# Fitting a minibinder to a bacterial cupin domain

The binder covered a largely hydrophobic surface of a bacterial cupin domain-containing protein, made up of a strand edge and a neighbouring patch of aliphatic and aromatic side chains.

Target sequence: MMSLIDNIKFSFLYIDLYSMGKNWEFPQSIIPYNILRYIVKGEALFYINDETVKVKENQIVYIPKGCNMSCKSISDTFDFFSVRFTTLVSSEVYDILGKILWNS

Starting minibinder, 87 residues: EIEEFFAVIYIPGFRILSIKIYGYKKDGKYYFIFYIKEEDDDEEIEVTVIADDDGEDYTVTSNKPTIDSSILQIVLVIVQVLIKIKQ

This is the structural model for those sequences.
């Protein structure tokens, strides 16, 4: 039964550090890969599908492939790492699930 | 060197209120503790991930006997990305 969990493998397409100014916008688009952003400095509003999320320093936002996303800087500087990646099936997830220990 | 993170996660069909993450490195291993609060559940899901320095081996434990596979996938993705960013 635990083998029904897909063998998940991650392939990182690239990682970049971005440094943006006031009123920077990322225009609306359908995201063709998974995005994870780690906020280093500043604040922004993310519009993901029908929701608005405010993010700030030390926060992580994960936007799965297929989401409709745009975002807007609301601070004088907005610095973030942007990681693009894909999810693949692998046998490594099966081994990880076999090591899960119930605690409590 | 305990670092605290907060994640905003979109998973279609799930209402996750918050994910708090504590991360630190000790004796060549990365330790991450996730506290995951779902909208319709008062009990937090606690997931601990221990990863080797090179990111090859993981040990995962939880306060729950079972964890939804979509939640576990997100936990592991975040761990791998955080290790990569911090290197």
């Amino acid at each position: 039964m635990m083998s029904l969990i897909d063998n998940i493998k991650f392939s990182f397409l690239y990682i970049d550090l971005y440094s943006m100014g006031k009123n920077w916008e990322f225009p609306q688009s359908i995201i063709p890969y998974n995005i994870l952003r780690y906020i280093v400095k500043g604040e922004a509003l993310f519009y993901i599908n029908d929701e608005t999320v405010k993010v700030k320093e030390n926060q992580i936002v994960y936007i799965p492939k297929g989401c409709n996303m745009s975002c807007k800087s609301i601070s004088d500087t907005f610095d973030f790492f942007s990681v693009r990646f894909t999810t693949l099936v692998s046998s490594e997830v099966y081994d990880i699930l076999g090591k899960i220990l119930w605690n409590s | 060197e305990i670092e605290e993170f907060f994640a905003v996660i979109y998973i279609p069909g799930f209402r996750i209120l918050s994910i708090k993450i504590y991360g630190y490195k000790k004796d060549g291993k990365y330790y991450f503790i996730f506290y995951i609060k779902e909208e319709d559940d008062d009990e937090e899901i606690e997931v601990t991930v221990i990863a080797d320095d090179d990111g090859e081996d993981y040990t995962v434990t939880s306060n729950k006997p079972t964890i939804d596979s979509s939640i576990l996938q997100i936990v592991l993705v975040i761990v791998q990305v955080l290790i990569k960013i911090k290197q």

All structures and changes in binding described here came from a computer model's assessment of predicted interfaces, not from measurement. Each round made several replacements in the parent, the best design so far, and they were carried forward only if the variant outperformed it. Residues belong to the binder unless identified as the target's.

## The first strand and the helix

Round 1 replaced V with I at position 8 in the first strand, and changed Q to L at position 80 and I to V at position 85 in the helix. Predicted affinity was essentially unchanged. The larger I8 reached target V53 and extended the backbone pairing from target I60 to Y62, but the binder shifted and Y10 lost its hydrogen bond to target E51. L80 exchanged target F12 for F10, while V85 kept the same partners. Gains and losses may have cancelled.

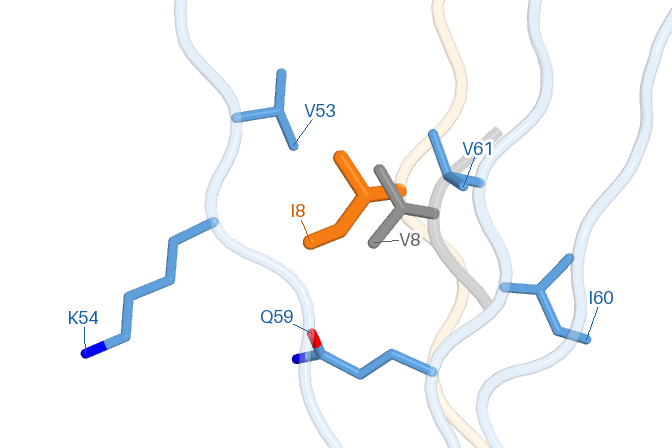
V to I at position 8 is shown near target V53, Q59 and I60, with the old side chain gray, the new one orange and target residues blue. Here and below, any dashes link polar atoms that lie close in one sampled model; the text counts only contacts that most of the models share.

Round 2 combined Y to F at position 10 with Q to L at position 80. The predicted effect was neutral. Y10 had rested against target I48, E51 and V53, with a hydrogen bond to E51. Lacking the hydroxyl, F10 only grazed target Y62 in a shifted complex, and L80 found no lasting partner. These losses do not explain the level result.

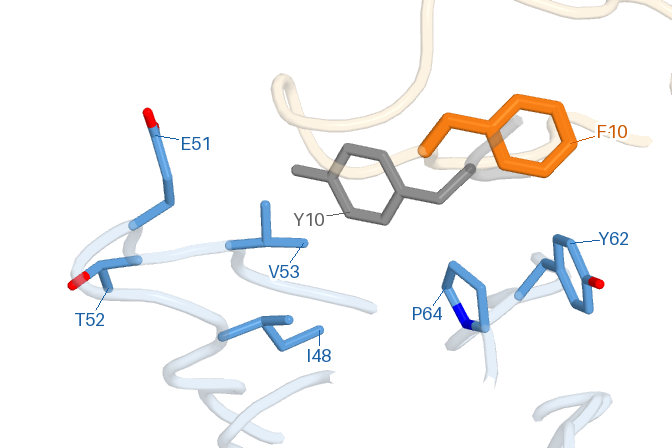
Y to F at position 10 is shown near target I48, E51, V53 and Y62.

Round 3 changed F to H at position 6, Y to M at position 10, N to Y at position 63 and I to E at position 85. Predicted affinity fell sharply, and the binder could not be placed reliably. I85 had lain against target Y38 and F81, so a charge in that aromatic patch was one plausible cause, as was losing the ring at position 10.

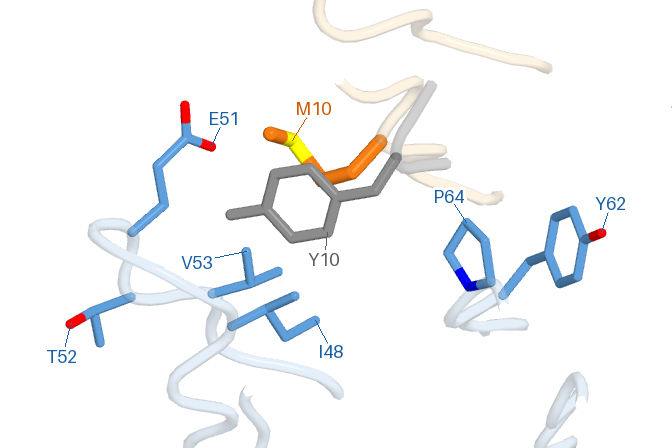
Y to M at position 10 is overlaid on the parent's pose, near target I48, E51 and V53.

Round 4 paired Y to F at position 10 with P to F at position 65. The modelled interaction got much weaker, with no dependable binding geometry. Since F10 had been tolerated in round 2, suspicion fell on position 65, where proline had touched target W102 and may have held its loop in shape.

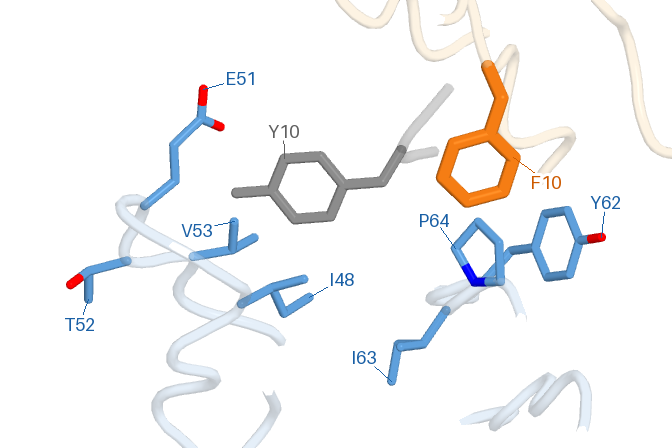
Y to F at position 10 is overlaid on the parent's pose, near target I48, E51 and P64.

Round 5 introduced F to R at position 6, A to I at position 7, I to F at position 9 and K to R at position 86. The set was predicted to weaken binding, and the binder's placement was uncertain. A7 and I9 had sat against target I60 and Y62, so enlarging both may have crowded the paired strands. The starting design remained the parent.

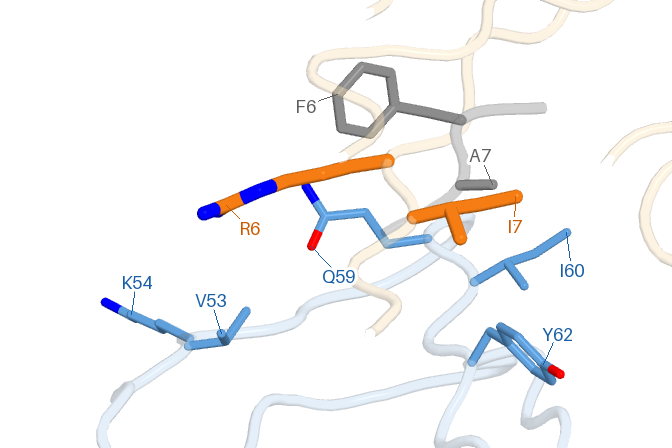
F to R at position 6 and A to I at position 7 are shown near target Q59, I60 and Y62.

## The strand edge and the faces of the helix

Round 6 changed V to I at position 8 and S to E at position 70. Predicted affinity increased, and this variant became the parent. I8 again added backbone pairing with target Y62, and its extra carbon brought it against target V53 and Q59. As the binder shifted, Y10 moved its hydrogen bond from target E51 to N49. Position 70 made no sustained contact before or after, which pointed to I8, although its similar contacts had brought no net gain in round 1.

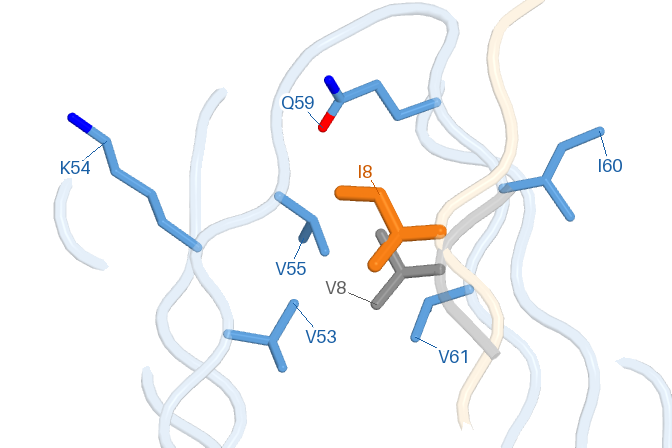
V to I at position 8 is shown beside target V53, Q59, I60 and V61.

Round 7 made the replacements E to N at position 4, P to D at position 12, I to G at position 78 and K to I at position 84. The predicted effect was strongly negative, leaving no trustworthy complex. E4 had hydrogen-bonded through its backbone to target N58, and P12 had rested against target P64. I78 had only brushed the target, but glycine there could have destabilized the helix.

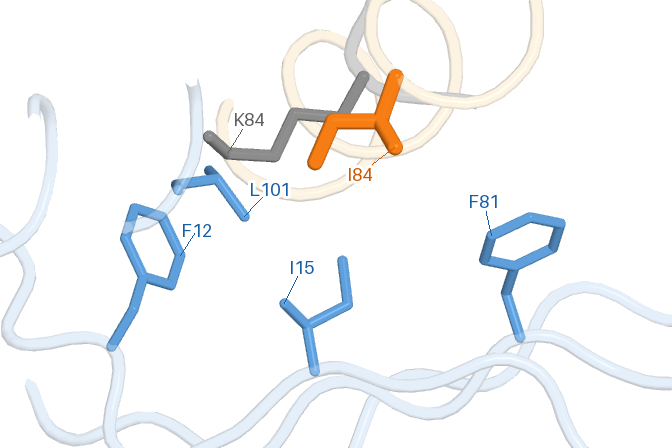
K to I at position 84 is shown near target F12, I15 and F81.

## Position 10, the fifth strand and nearby sites

Round 8 brought together Y to F at position 10, F to D at position 14, D to W at position 57 and I to V at position 85. Predicted affinity increased greatly, and all four passed into the new parent. In a shifted complex, F10 settled among target I48, E51, V53, V61 and P64, a mostly nonpolar site suited to a plain aromatic ring. In the fifth strand, W57 spread its broad ring over target N7, I8 and K9, where aspartate had made no regular contact. D14 stayed off the interface, and V85 still met target Y38 and F81. No single replacement could be credited, and F10 had not helped in earlier combinations.

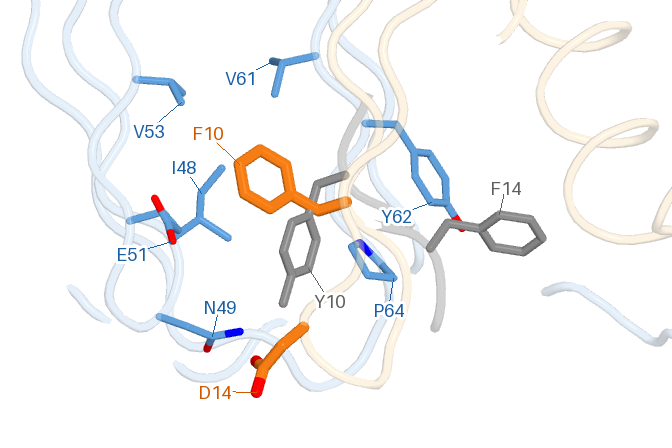
Y to F at position 10 and F to D at position 14 are shown with target I48, E51, V53, V61 and P64.

Round 9 changed E to G at position 56 and L to Y at position 82. The pair was predicted to weaken binding substantially. The loop at position 56 lost its backbone hydrogen bond to target F10, and Y82 failed to keep the leucine's contact with target Y38. A backbone bond needs no particular side chain, so its loss probably reflected the accompanying shift in geometry.

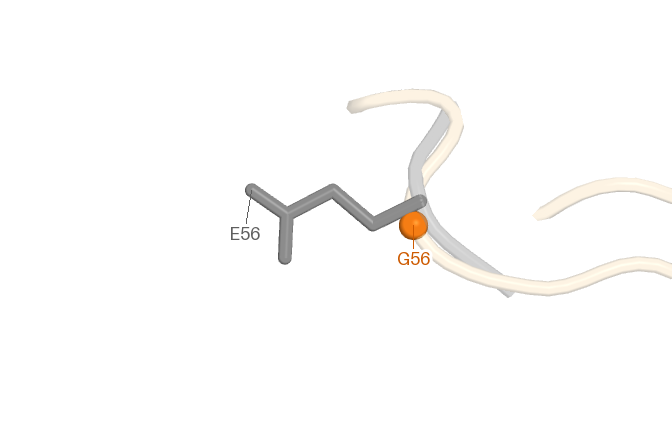
E to G at position 56 is shown with the parent overlaid on the new pose.

Round 10 introduced F to Y at position 6, F to M at position 10 and S to N at position 62. The modelled interaction became far weaker. M10 no longer reached target V53 or V61, suggesting that a flexible chain filled the site less well than a ring. Y6 lost the backbone bond to target N58, and N62 gave up serine's hold on target M2 and L4.

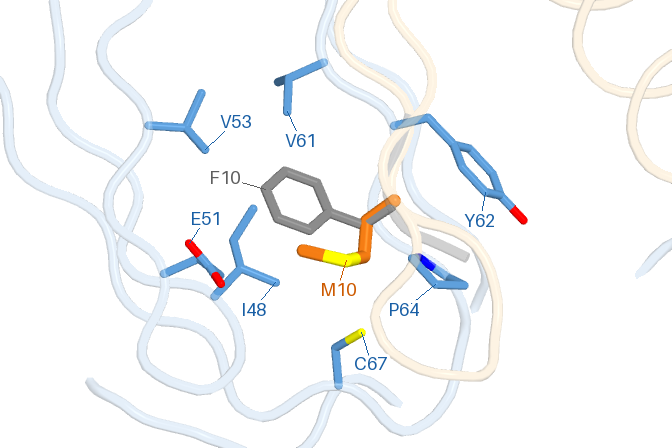
F to M at position 10 is shown among target I48, E51, V53, V61 and P64.

Round 11 changed E to W at position 46, E to T at position 56, S to M at position 69 and K to Y at position 84. Predicted affinity decreased. W46 lost contact with target M1, and T56 lost the backbone bond to target F10. Y84 met only the lysine's existing partners, target I15 and F81, while M69 found none, so the added hydrophobic bulk apparently bought little.

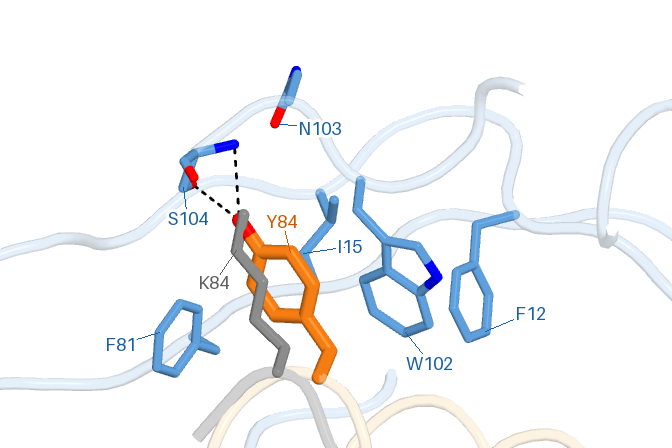
K to Y at position 84 is shown near target F12, I15 and F81.

Round 12 combined F to Y at position 10, G to I at position 55, Q to L at position 73 and K to M at position 84. The predicted effect was large and negative. Y10 hydrogen-bonded to target E51 and L73 gained target F10, F85 and T87. However, the binder shifted, Y10 left target P64, and M84 lost target F81. Isoleucine may also have strained a loop built around glycine. The contacts alone did not account for so large a drop.

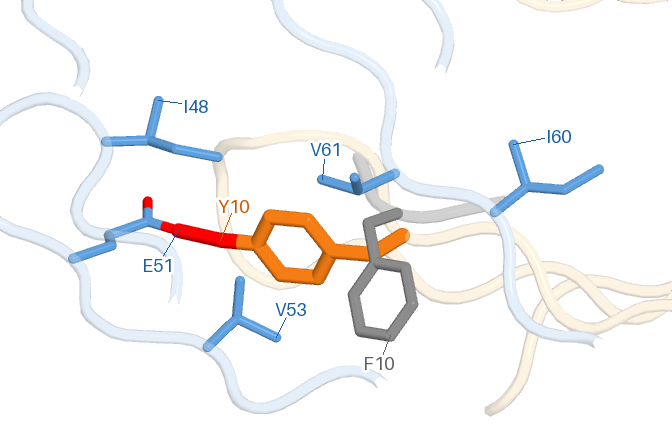
F to Y at position 10 is shown near target I48, E51 and V53, with the parent overlaid on the new pose.

## Side chains along the first strand

Round 13 changed F to Y at position 5, I to V at position 8, W to D at position 57 and I to L at position 78. Predicted affinity dropped steeply. The shorter V8 kept its backbone pairing but lost target V53, and D57 abandoned target N7, I8 and K9. Y5 lost target N58, whereas L78 kept target L36 and I60. Reduced coverage in several places may have added up.

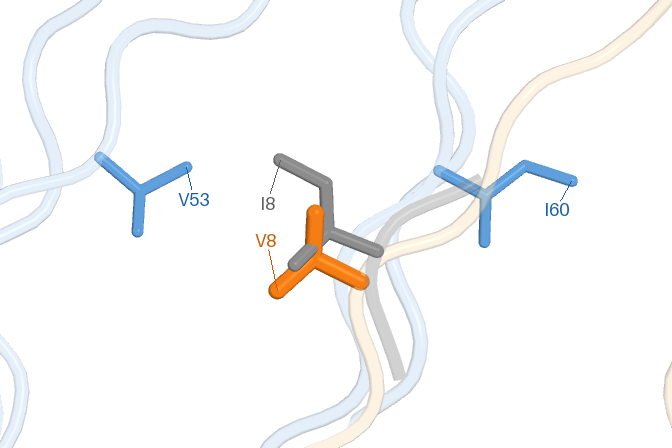
I to V at position 8 is shown beside target V53 and I60.

Round 14 made the replacements F to L at position 5, I to T at position 8, I to Q at position 9 and L to M at position 82. The modelled interaction got weaker. M82 still met target Y38, but L5 scarcely reached it, and the backbone bonds from positions 6 and 8 disappeared. The polar T8 and Q9 probably offered too little hydrophobic surface to hold the strand against target I60 and Y62.

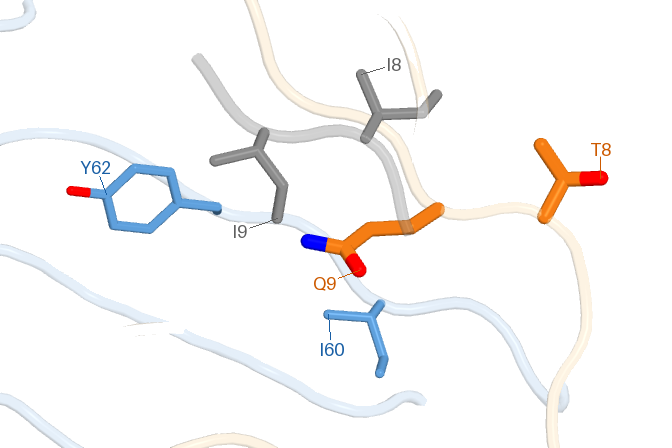
I to T at position 8 and I to Q at position 9 are shown near target I60 and Y62, with the parent overlaid on the new pose.

## The fifth strand and its surroundings

Round 15 changed I to L at position 9, S to A at position 62 and K to F at position 86. Together they were predicted to strengthen binding, and the variant became the parent. L9 kept contact with target Y62, and position 86 remained without a regular partner. A62 paired with the backbone of target S3 and touched I5, where serine had engaged target M2 and L4. V60 also gained a backbone bond to target D6, and T59 a hydrogen bond to target N7. A small nonpolar residue may have let these strands align better, though its effect was not isolated.

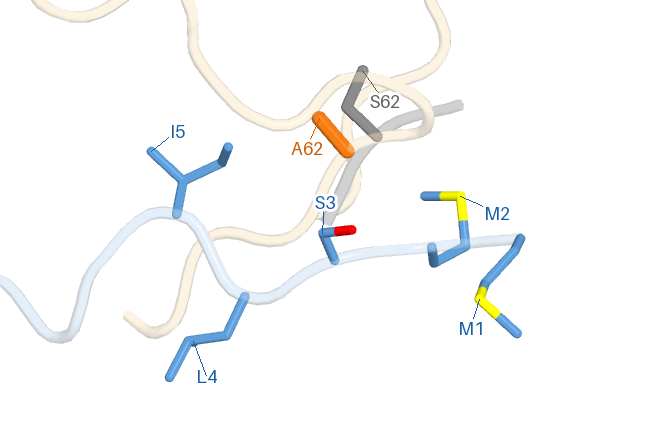
S to A at position 62 is shown alongside target M1 through I5.

Round 16 introduced F to Q at position 5, E to K at position 56, A to L at position 62 and L to A at position 82. Predicted affinity decreased greatly. Q5 and A82 largely gave up the nonpolar contacts around target Y38, and K56 lost the backbone bond to target F10. L62 came away from target S3 and I5. Asparagine had also detached there, suggesting little room for a larger side chain.

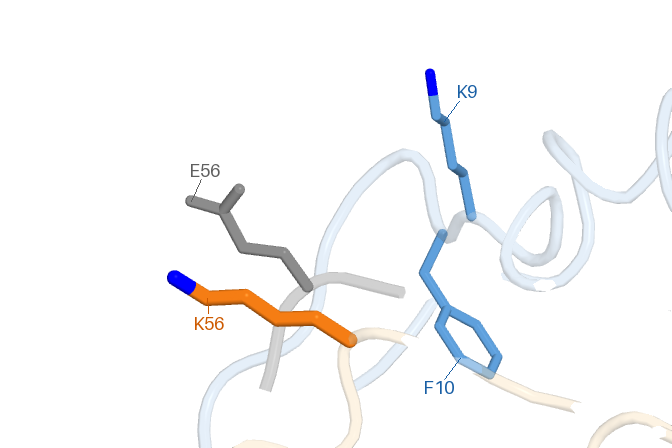
E to K at position 56 is shown near target K9 and F10.

Round 17 changed I to M at position 8, I to V at position 16, Y to L at position 58 and T to I at position 61. A much weaker interaction was predicted. M8 lost the pairing with target I60 and Y62, perhaps because it lacked isoleucine's strand-favoring branch. L58 kept its backbone bond to target I8 but no longer reached target F10. V16 lost target E51, and I61 exchanged target S3 and L4 for M2.

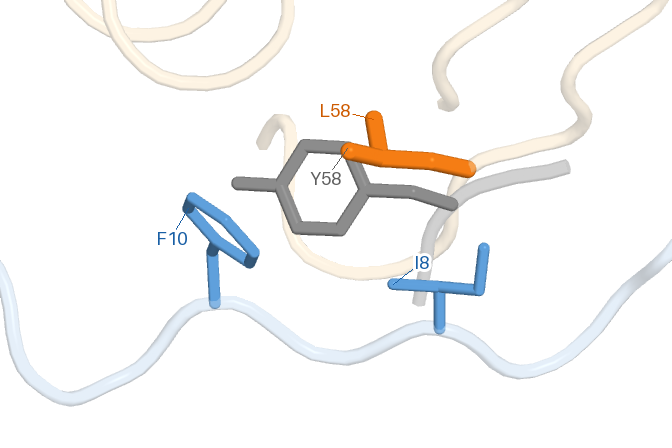
Y to L at position 58 is shown beside target I8 and F10.

## The two ends of the first strand

Round 18 combined E to S at position 4, F to H at position 10, P to A at position 12 and E to A at position 70. The predicted effect was negative. H10 kept only target I48 of phenylalanine's partners, consistent with a smaller, polar ring suiting this site poorly. A12 largely withdrew from target P64, while positions 4 and 70 had little contact to lose.

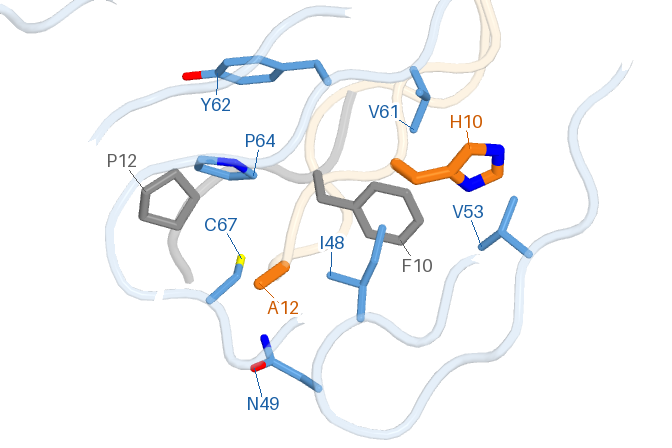
F to H at position 10 and P to A at position 12 are shown near target I48, V53, V61 and P64.

Round 19 paired F to E at position 6 with W to D at position 57. Predicted affinity held roughly level, so the parent stayed. E6 added a hydrogen bond to target Q59 and backbone pairing with target N58. D57 lost the tryptophan's contacts, and nearby T59 and V60 lost their hydrogen bonds to the target. Gains on one strand may have offset losses on the other, so W57 was not indispensable in this combination.

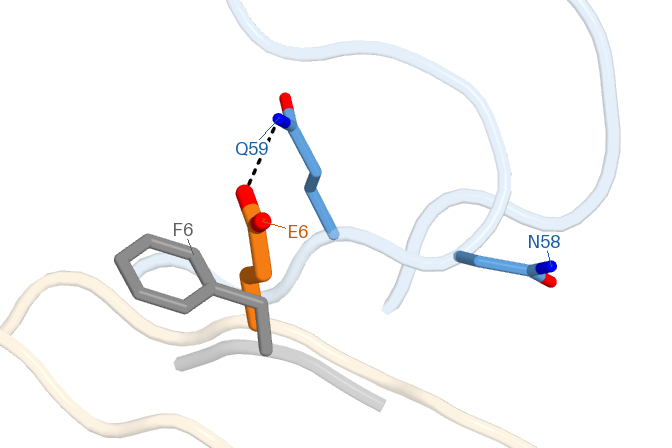
F to E at position 6 is shown beside target N58 and Q59.

## The whole interface

The best design came from round 15 and included the replacements from rounds 6 and 8. Its predicted affinity was far higher than the starting design's, and its interface was modelled with confidence.

Final sequence: EIEEFFAILFIPGDRILSIKIYGYKKDGKYYFIFYIKEEDDDEEIEVTVIADDDGEWYTVTANKPTIDSEILQIVLVIVQVLIKVFQ

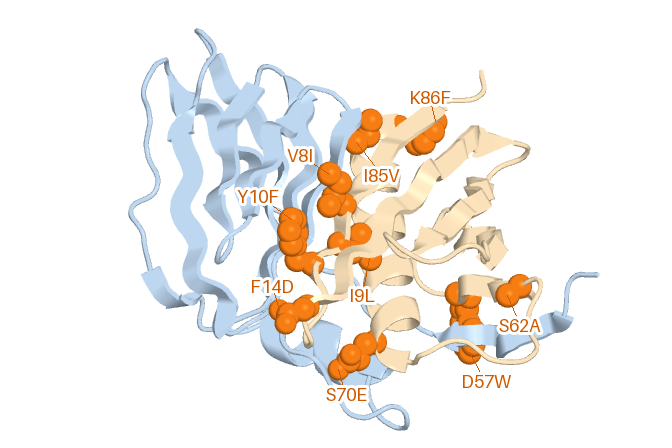
The final complex is shown with the target pale blue, the binder pale orange and the side chains that differ from the start as orange spheres.

The predictions favor a binder that pairs with two target strands and lays a helix across the neighbouring hydrophobic patch, although grouped replacements leave individual preferences tentative. Along target I60 to Y62, they favor isoleucine at position 8, an aliphatic residue at 9, and phenylalanine at 10 facing target I48, V53 and V61. Along target S3 to F10, they favor a small residue at 62, aromatic residues at 57 and 58, and an undisturbed loop at E56. Around target L36, Y38 and F81, they favor F5 and aliphatic side chains at helix positions 78, 81, 82 and 85.

The predictions argue against polar residues at positions 8 and 9, methionine at 8 or 10, histidine at 10, bulk at 62, a charge at 85 and glycine within the helix. Position 6 appears able to accept a polar partner for target Q59. Elsewhere, the modelled interface favors side chains that fill nonpolar sites while preserving the backbone pairing on both strands.